# Reading an antibody interface on integration host factor subunit beta

The starting design is an antibody Fv set against a helix, a short loop and a second helix of integration host factor subunit beta from Cytophagia. All structures and binding effects described here are calculated, not measured.

Target sequence: MTKKQLIYRVSKKTGITYKDTELVIEAFLQELVDQWRARVRVAIRGFGTFSWKKQAAKKGRDINRGKTVPIPARMKPVFKPSKQLHS

Starting design: VH: EVQLVESGGGLIQPGGSLRLSCVVSGFTINRYLMSWIRQAPGKGLEWVSVIGRGGSTEYADSVKGRFTISRDSSQNTLYLQMNSLRAEDTAVYYCARYILGFDAWGQGTLVTVSS VL: DIQMTQSPSPLSASVGDRVTITCQASQDMIMFVNWYQQKPGKAPKLLIHDNSKLNAGVPSRFSGSGSGTDFTFTISSLQPEDIATYYCQQSDRDTYTFGGGTKVEIK

Folding the sequences together gives this model.
């Protein structure tokens, strides 16, 4: 299911036109991305939490050279689904 | 029980104006996408116009600039104002609700545009 | 402008036959196709929504399938009460397009 198909379903279920629904949903998604990139924890009850997790340094493989290379510690964006979705 | 009842059809000369009404019971029209759909005698279905929650509208190209969809939420009534009528506008006009399809329809009202 | 081309039209079949109606979109469709039945002198009735979902109270002999530009409506065993004209319909954002219709008749 694509983003456009989701917007369509939300539009028809709410009685709001597709063009107005698209405007609001795209603005919501953009705001979510902006806050997430700014390291703001975003929690949506019943859906999940958008945050960051520290990933420790590790070793990787250089496929072109067949060697092990170091991968430095970094922050990774993570999404944790709400436990309510498991039912 | 969901019911939609169209009225206001009749015989009109080309260039004339006519206003159709659709009185709805069993649901509140201002919470749904509401449409007019027409069917010329012996022909297929043609979508005409939609109005959404908040008042946004769209029109088929064949009627844009001549027809206006509107509603009165206090009377739970949908309208179609038809101006500059042409012979090709002759049809049975249905009002319908759209959720995941046109799931509720009226019985239709006949508009005949003839000199 | 998205056009929906329906075939065959008309269609004659016997009671008990499997009837297949196709609908082809002029552009790649990412939305959904709905199917309607219209009997003479009556308003259309929604049978199938979202390509394949039966509307409430619709007999299981009716089915729909398809994706992209090609959509199919099937009556697995034609009954006398299924004599009607059948329409496909799609919406492109806030506009709506019906196919030309397929009149199903008994031989």

Numbering runs sequentially along each chain. H: marks the heavy chain, L: the light chain, and target residues have no prefix.

The heavy chain covers the target's G15–T17 loop and reaches K19 and D20 beyond it. The light chain lies along K4, Q5, Y8 and R9 and also meets Y18. Both chains converge on K12. This design is initially the current lead.

## 1. Positions H:98 and H:99

In CDR-H3, H:Y98 hydrogen-bonds to Y8 and rests against K12, while H:I99 only grazes K12. What follows from Y to L at position H:98 together with I to R at position H:99?

The pair is predicted to be beneficial and becomes the current lead. H:L98 keeps the K12 contact without the Y8 bond, H:R99 stays marginal, and L:Y96 settles against K12. Packing around that lysine may improve, but neither replacement can be credited alone.

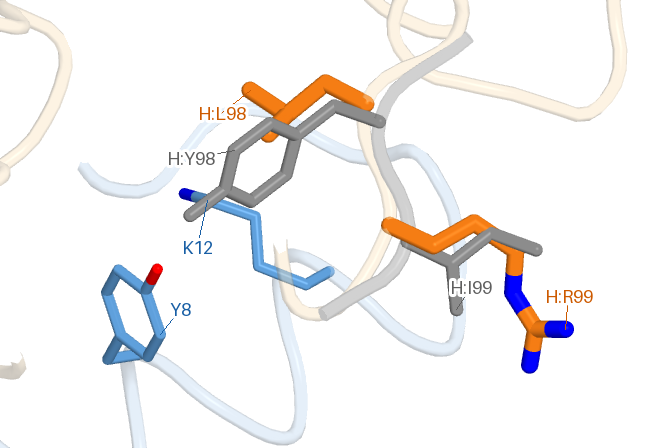
Y to L at H:98 and I to R at H:99 near Y8 and K12, with old side chains gray, new ones orange and target residues blue. The close-ups each come from a single predicted structure, whose polar contacts are dashed; the discussion ignores those that don't recur across predictions.

## 2. Positions H:33 and H:56

H:L33 lies against K12, G15 and T17; H:S56 touches T17 and hydrogen-bonds to D20. How does L to W at position H:33 fare alongside S to T at position H:56?

The mutant scores below the current lead. H:W33 adds a bond to the S11 backbone, but H:T56 lacks the D20 bond, and H:T57 and H:E58 release K19. The larger side chains may displace CDR-H2.

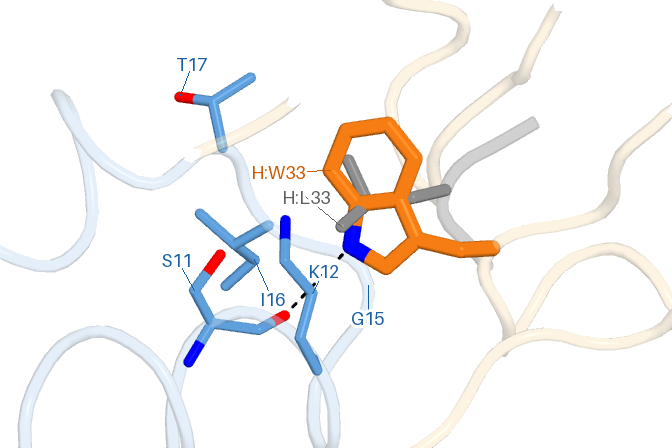
L to W at H:33, with S11, K12 and G15–T17.

## 3. Position L:92

L:D92 has no consistent partner on the target. Does D to F at position L:92 matter?

It is predicted to be neutral. The ring finds no partner either, so its hydrophobic surface probably goes unused.

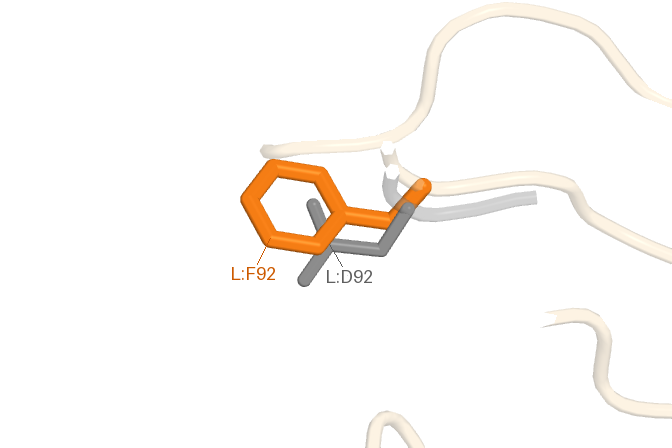
D to F at L:92, with no target residue near enough to draw.

## 4. Position H:98

H:L98 leans on K12. What about L to W at position H:98?

The mutant ranks about level, so leucine stays. Tryptophan retains the contact and bonds to the K12 backbone, but H:L33 loses K12 and T17. Gains and losses plausibly cancel.

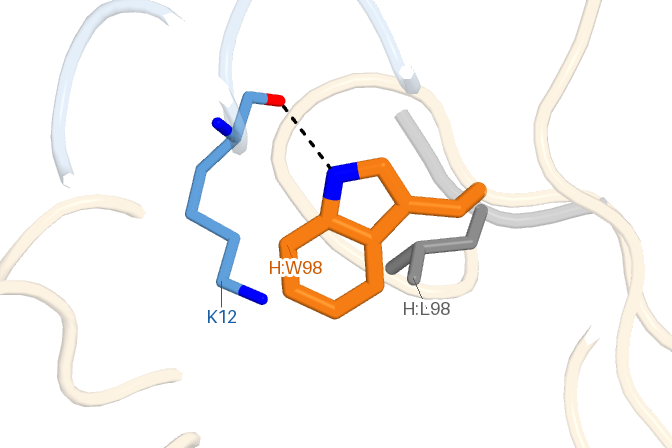
L to W at H:98 beside K12, with the old binder overlaid on the new pose.

## 5. Position H:56

H:S56 sits against T17 and bonds to D20. What does S to Y at position H:56 do?

It is predicted to bind worse. Tyrosine still touches T17, but the D20 bond disappears, along with the H:T57 backbone bond and H:E58 salt bridge to K19. Serine's small size probably lets this stretch of CDR-H2 approach closely.

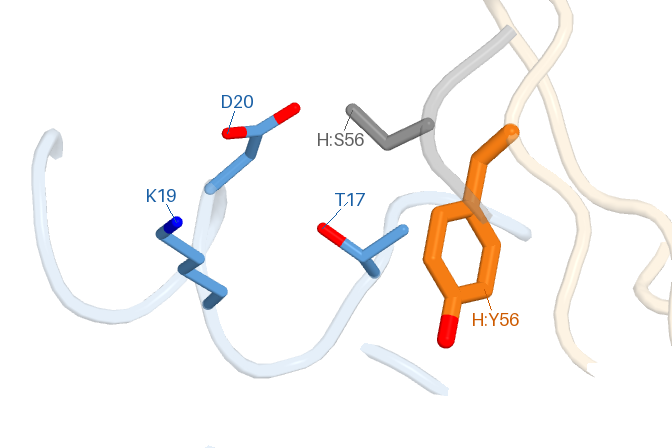
S to Y at H:56, with T17, K19 and D20.

## 6. Position L:96

L:Y96 lies against K12 and hydrogen-bonds to it. How does Y to S at position L:96 compare?

The calculation shows no real preference, and tyrosine stays. Serine makes no lasting contact, while L:R93 picks up a backbone bond with K12. The lysine's other partners may suffice.

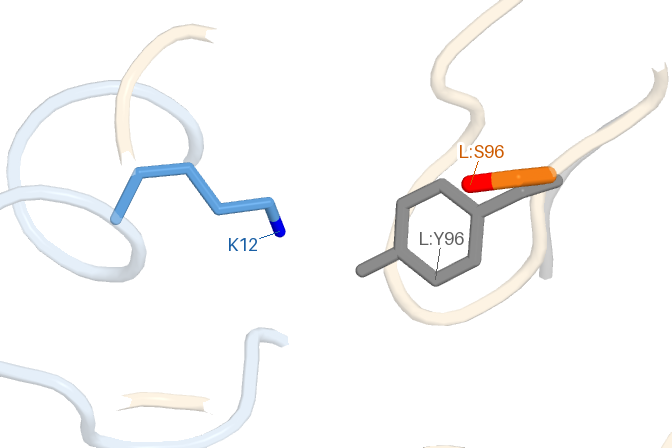
Y to S at L:96, with K12.

## 7. Position L:94

L:D94 nestles against T17 and Y18 and bonds to the backbone of Y18 and K19. What happens with D to N at position L:94?

This replacement is predicted to be strongly deleterious. Asparagine merely brushes Y18 and K19, and H:T57 loses its K19 bond. Exposed backbone NH groups at the start of a helix welcome a negative carboxylate, and a neutral amide is probably a poor substitute despite its similar shape.

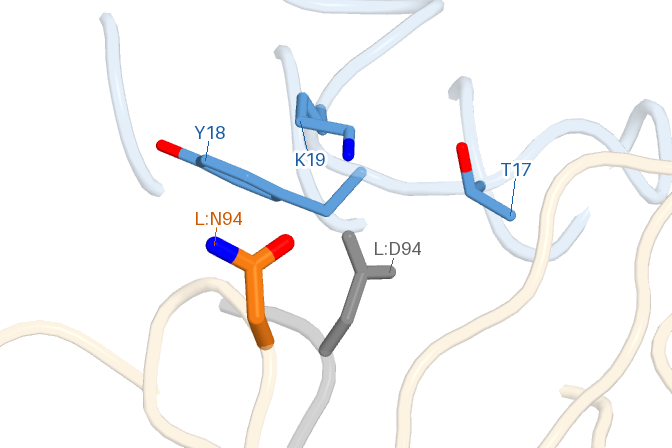
D to N at L:94, with T17, Y18 and K19.

## 8. Positions H:33 and H:56

H:L33 spans K12, G15 and T17, and H:S56 pairs with D20 beside T17. Where does L to T at position H:33 with S to D at position H:56 rank?

It ranks far lower. H:T33 scarcely reaches G15, H:D56 puts negative charge beside D20, and the bonds to K19 are lost. Poorer packing and repulsion could both contribute.

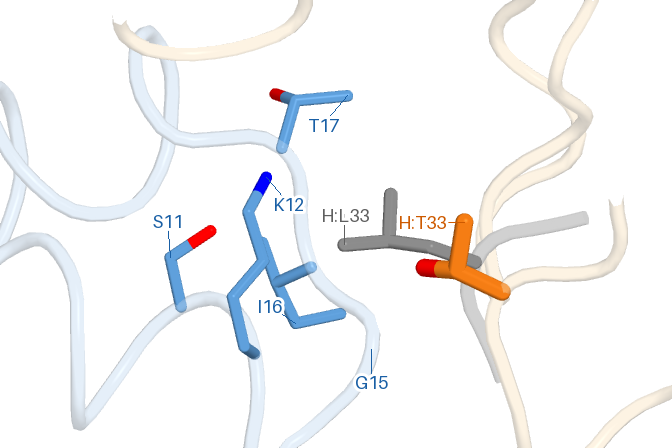
L to T at H:33, with S11, K12 and G15–T17.

## 9. Positions L:32 and L:94

L:F32 covers Q5, Y8 and R9, while L:D94 holds the Y18 and K19 backbone. What comes of F to Y at position L:32 plus D to P at position L:94?

The calculation strongly disfavors the mutant. The pose shifts, leaving L:Y32 against M1 and R9 and L:P94 against Y18, without the backbone bonds. Losing the carboxylate could explain this, as with asparagine, so the tyrosine's own effect is unknown.

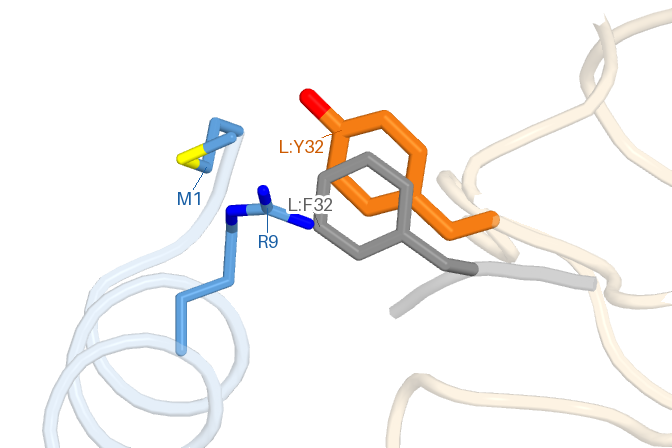
F to Y at L:32 near M1 and R9, with the old binder overlaid on the new pose.

## 10. Position H:52

H:G52 makes only glancing contact with G15 and T17. What is the effect of G to N at position H:52?

The mutant scores below the current lead. Asparagine meets T17, but H:L33 and H:S56 lose that residue and H:R53 loses I16. A side chain here seems to crowd its neighbors off the target loop.

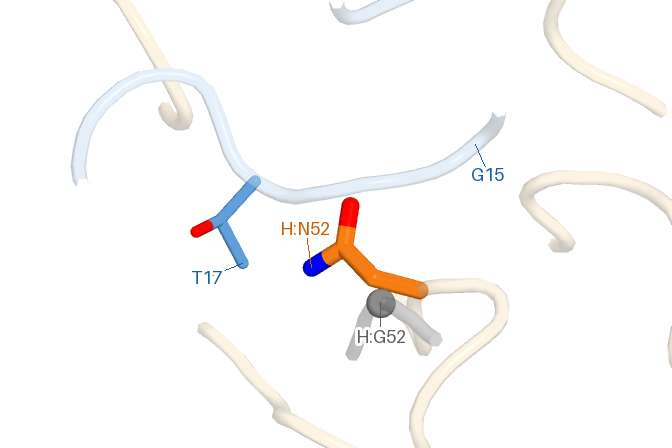
G to N at H:52, with G15 and T17.

## 11. Positions H:31 and H:32

H:R31 skims T14 and G15, and H:Y32 skims G15. How do R to G at position H:31 and Y to R at position H:32 perform together?

They are predicted to be neutral and are not kept. Both new residues remain at the fringe, H:R32 just reaching K13 and G15, so they probably contribute little.

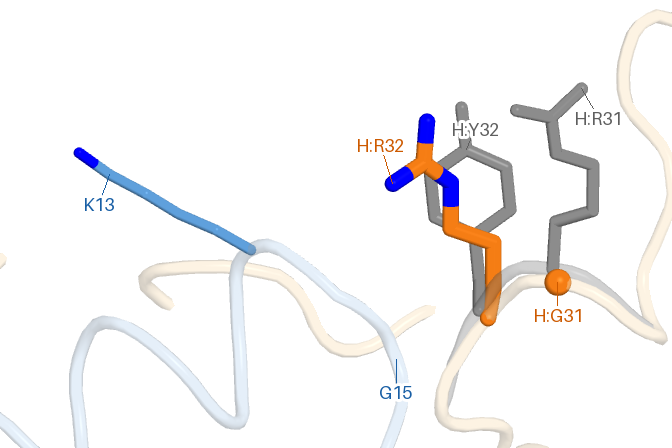
R to G at H:31 and Y to R at H:32, with K13 and G15.

## 12. Position H:32

H:Y32 has just a faint contact with G15. Does Y to K at position H:32 move the ranking?

Not appreciably, and the current lead stands. Lysine is equally peripheral, and H:R53 loses its T14 backbone bond and some contact with G15 at no evident cost.

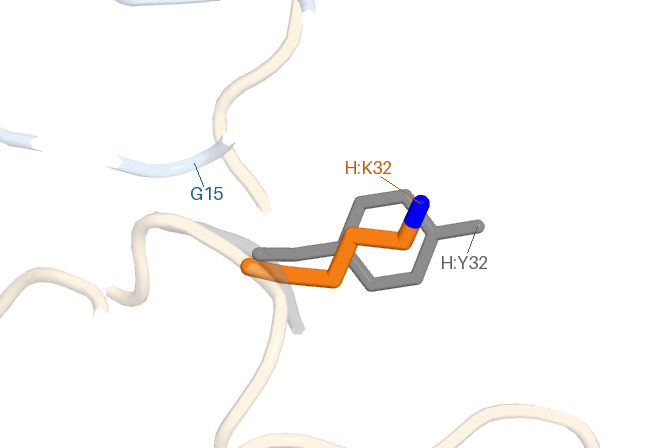
Y to K at H:32, with G15.

## 13. Position H:33

H:L33 offers a nonpolar surface to K12, G15 and T17. What does L to K at position H:33 bring?

It is predicted to be deleterious. Lysine bonds to S11 and touches G15 but gives up K12 and T17, and H:L98 also loses K12. A positive charge probably sits poorly so near the target's lysine.

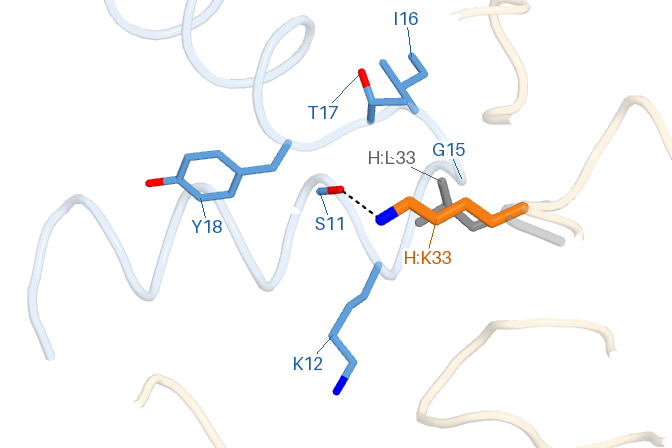
L to K at H:33, with S11, K12 and G15–Y18.

## 14. Position L:96

L:Y96 both touches K12 and bonds to it. How does the calculation treat D to replace it, that is, Y to D at position L:96?

The mutant scores about the same and is set aside. Despite its opposite charge, aspartate forms no stable contact with K12, perhaps because it is too short. As with serine, the ring appears dispensable.

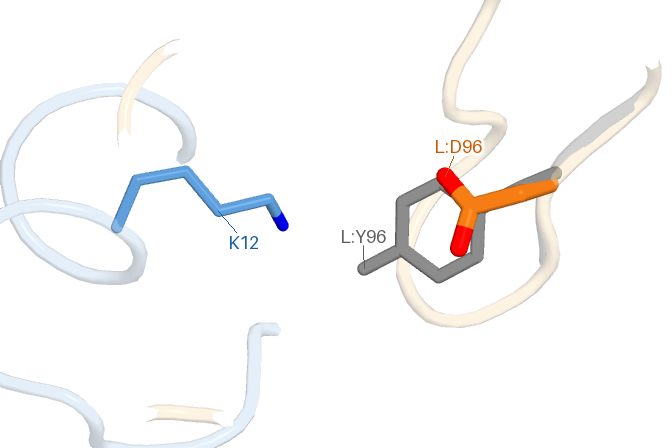
Y to D at L:96, with K12.

## 15. Position H:33

H:L33 fits among K12, G15 and T17. What is predicted for L to Y at position H:33?

The mutant is predicted to bind much worse. Tyrosine touches K12, G15 and I16 and bonds to the I16 backbone, but H:R53 loses I16 and H:S56 loses T17 and D20. The ring likely wedges CDR-H2 away. Of the residues tried here, leucine seems best matched in size and polarity.

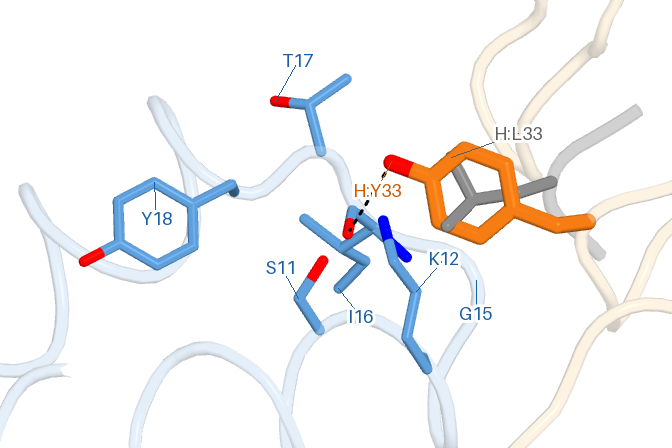
L to Y at H:33, with S11, K12 and G15–Y18.

## 16. Position H:100

H:L100 rests against K12. How does L to F at position H:100 rank?

It ranks higher and becomes the current lead. Phenylalanine extends across R9, K12 and K13. These basic residues have long aliphatic stems, and a flat ring plausibly covers them better, perhaps helped by cation–π attraction.

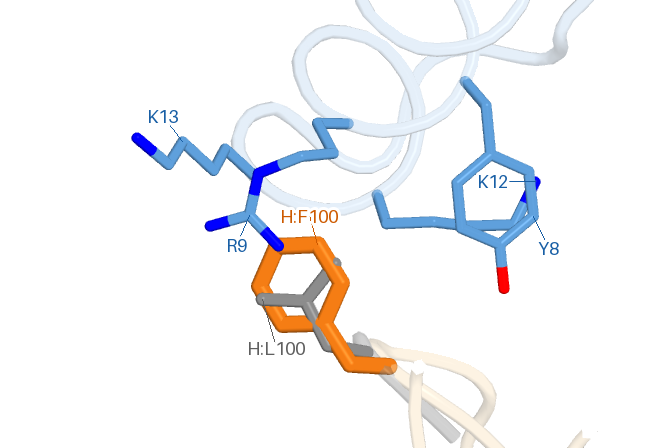
L to F at H:100, with Y8, R9, K12 and K13.

## 17. Position H:32

H:Y32 still only grazes G15. With H:F100 present, what does Y to K at position H:32 do?

It is again predicted to be neutral, so tyrosine remains. Lysine makes the same faint contact, consistent with a tolerant position at the rim.

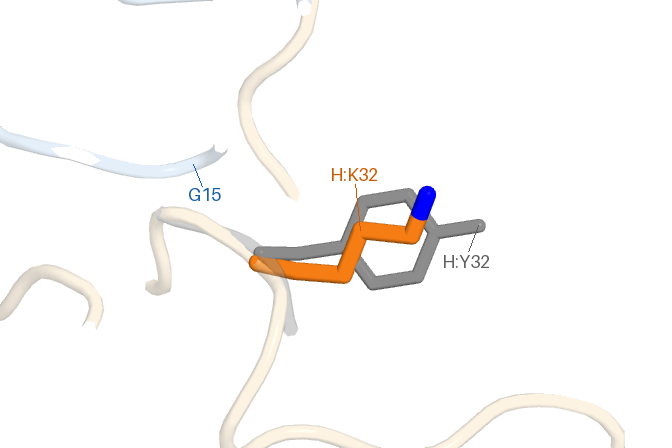
Y to K at H:32, with G15.

## What this target wants from a binder

The best design overall carries H:L98, H:R99 and H:F100. It scores far above the start, and its interface is predicted with moderate confidence.

Final design: VH: EVQLVESGGGLIQPGGSLRLSCVVSGFTINRYLMSWIRQAPGKGLEWVSVIGRGGSTEYADSVKGRFTISRDSSQNTLYLQMNSLRAEDTAVYYCARLRFGFDAWGQGTLVTVSS VL: DIQMTQSPSPLSASVGDRVTITCQASQDMIMFVNWYQQKPGKAPKLLIHDNSKLNAGVPSRFSGSGSGTDFTFTISSLQPEDIATYYCQQSDRDTYTFGGGTKVEIK

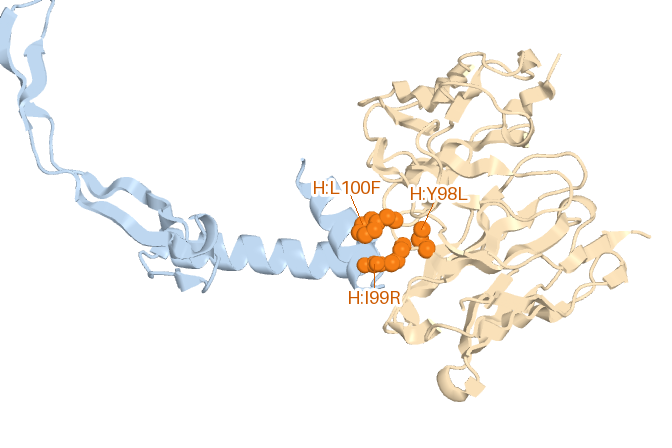
The whole final complex, target pale blue and binder pale orange, with side chains that differ from the start as orange spheres.

The predictions favor nonpolar cover around K12: a medium-sized leucine at H:33, leucine or tryptophan at H:98, and an aromatic ring at H:100 that also reaches R9 and K13. They favor aspartate at L:94 against the Y18 and K19 backbone. They also favor glycine at H:52 and serine at H:56, which apparently let CDR-H2 lie close enough to engage I16, T17, K19 and D20. L:M31, L:F32 and L:D50 line the first helix, though no mutant isolates their contributions.

The calculation disfavors bulky rings or positive charge at H:33, larger residues at H:52 and H:56, and loss of the L:94 carboxylate. Positions H:31, H:32, L:92 and L:96 tolerate the replacements tried. A new hydrogen bond is not expected to help when making it costs the neighbors their contacts.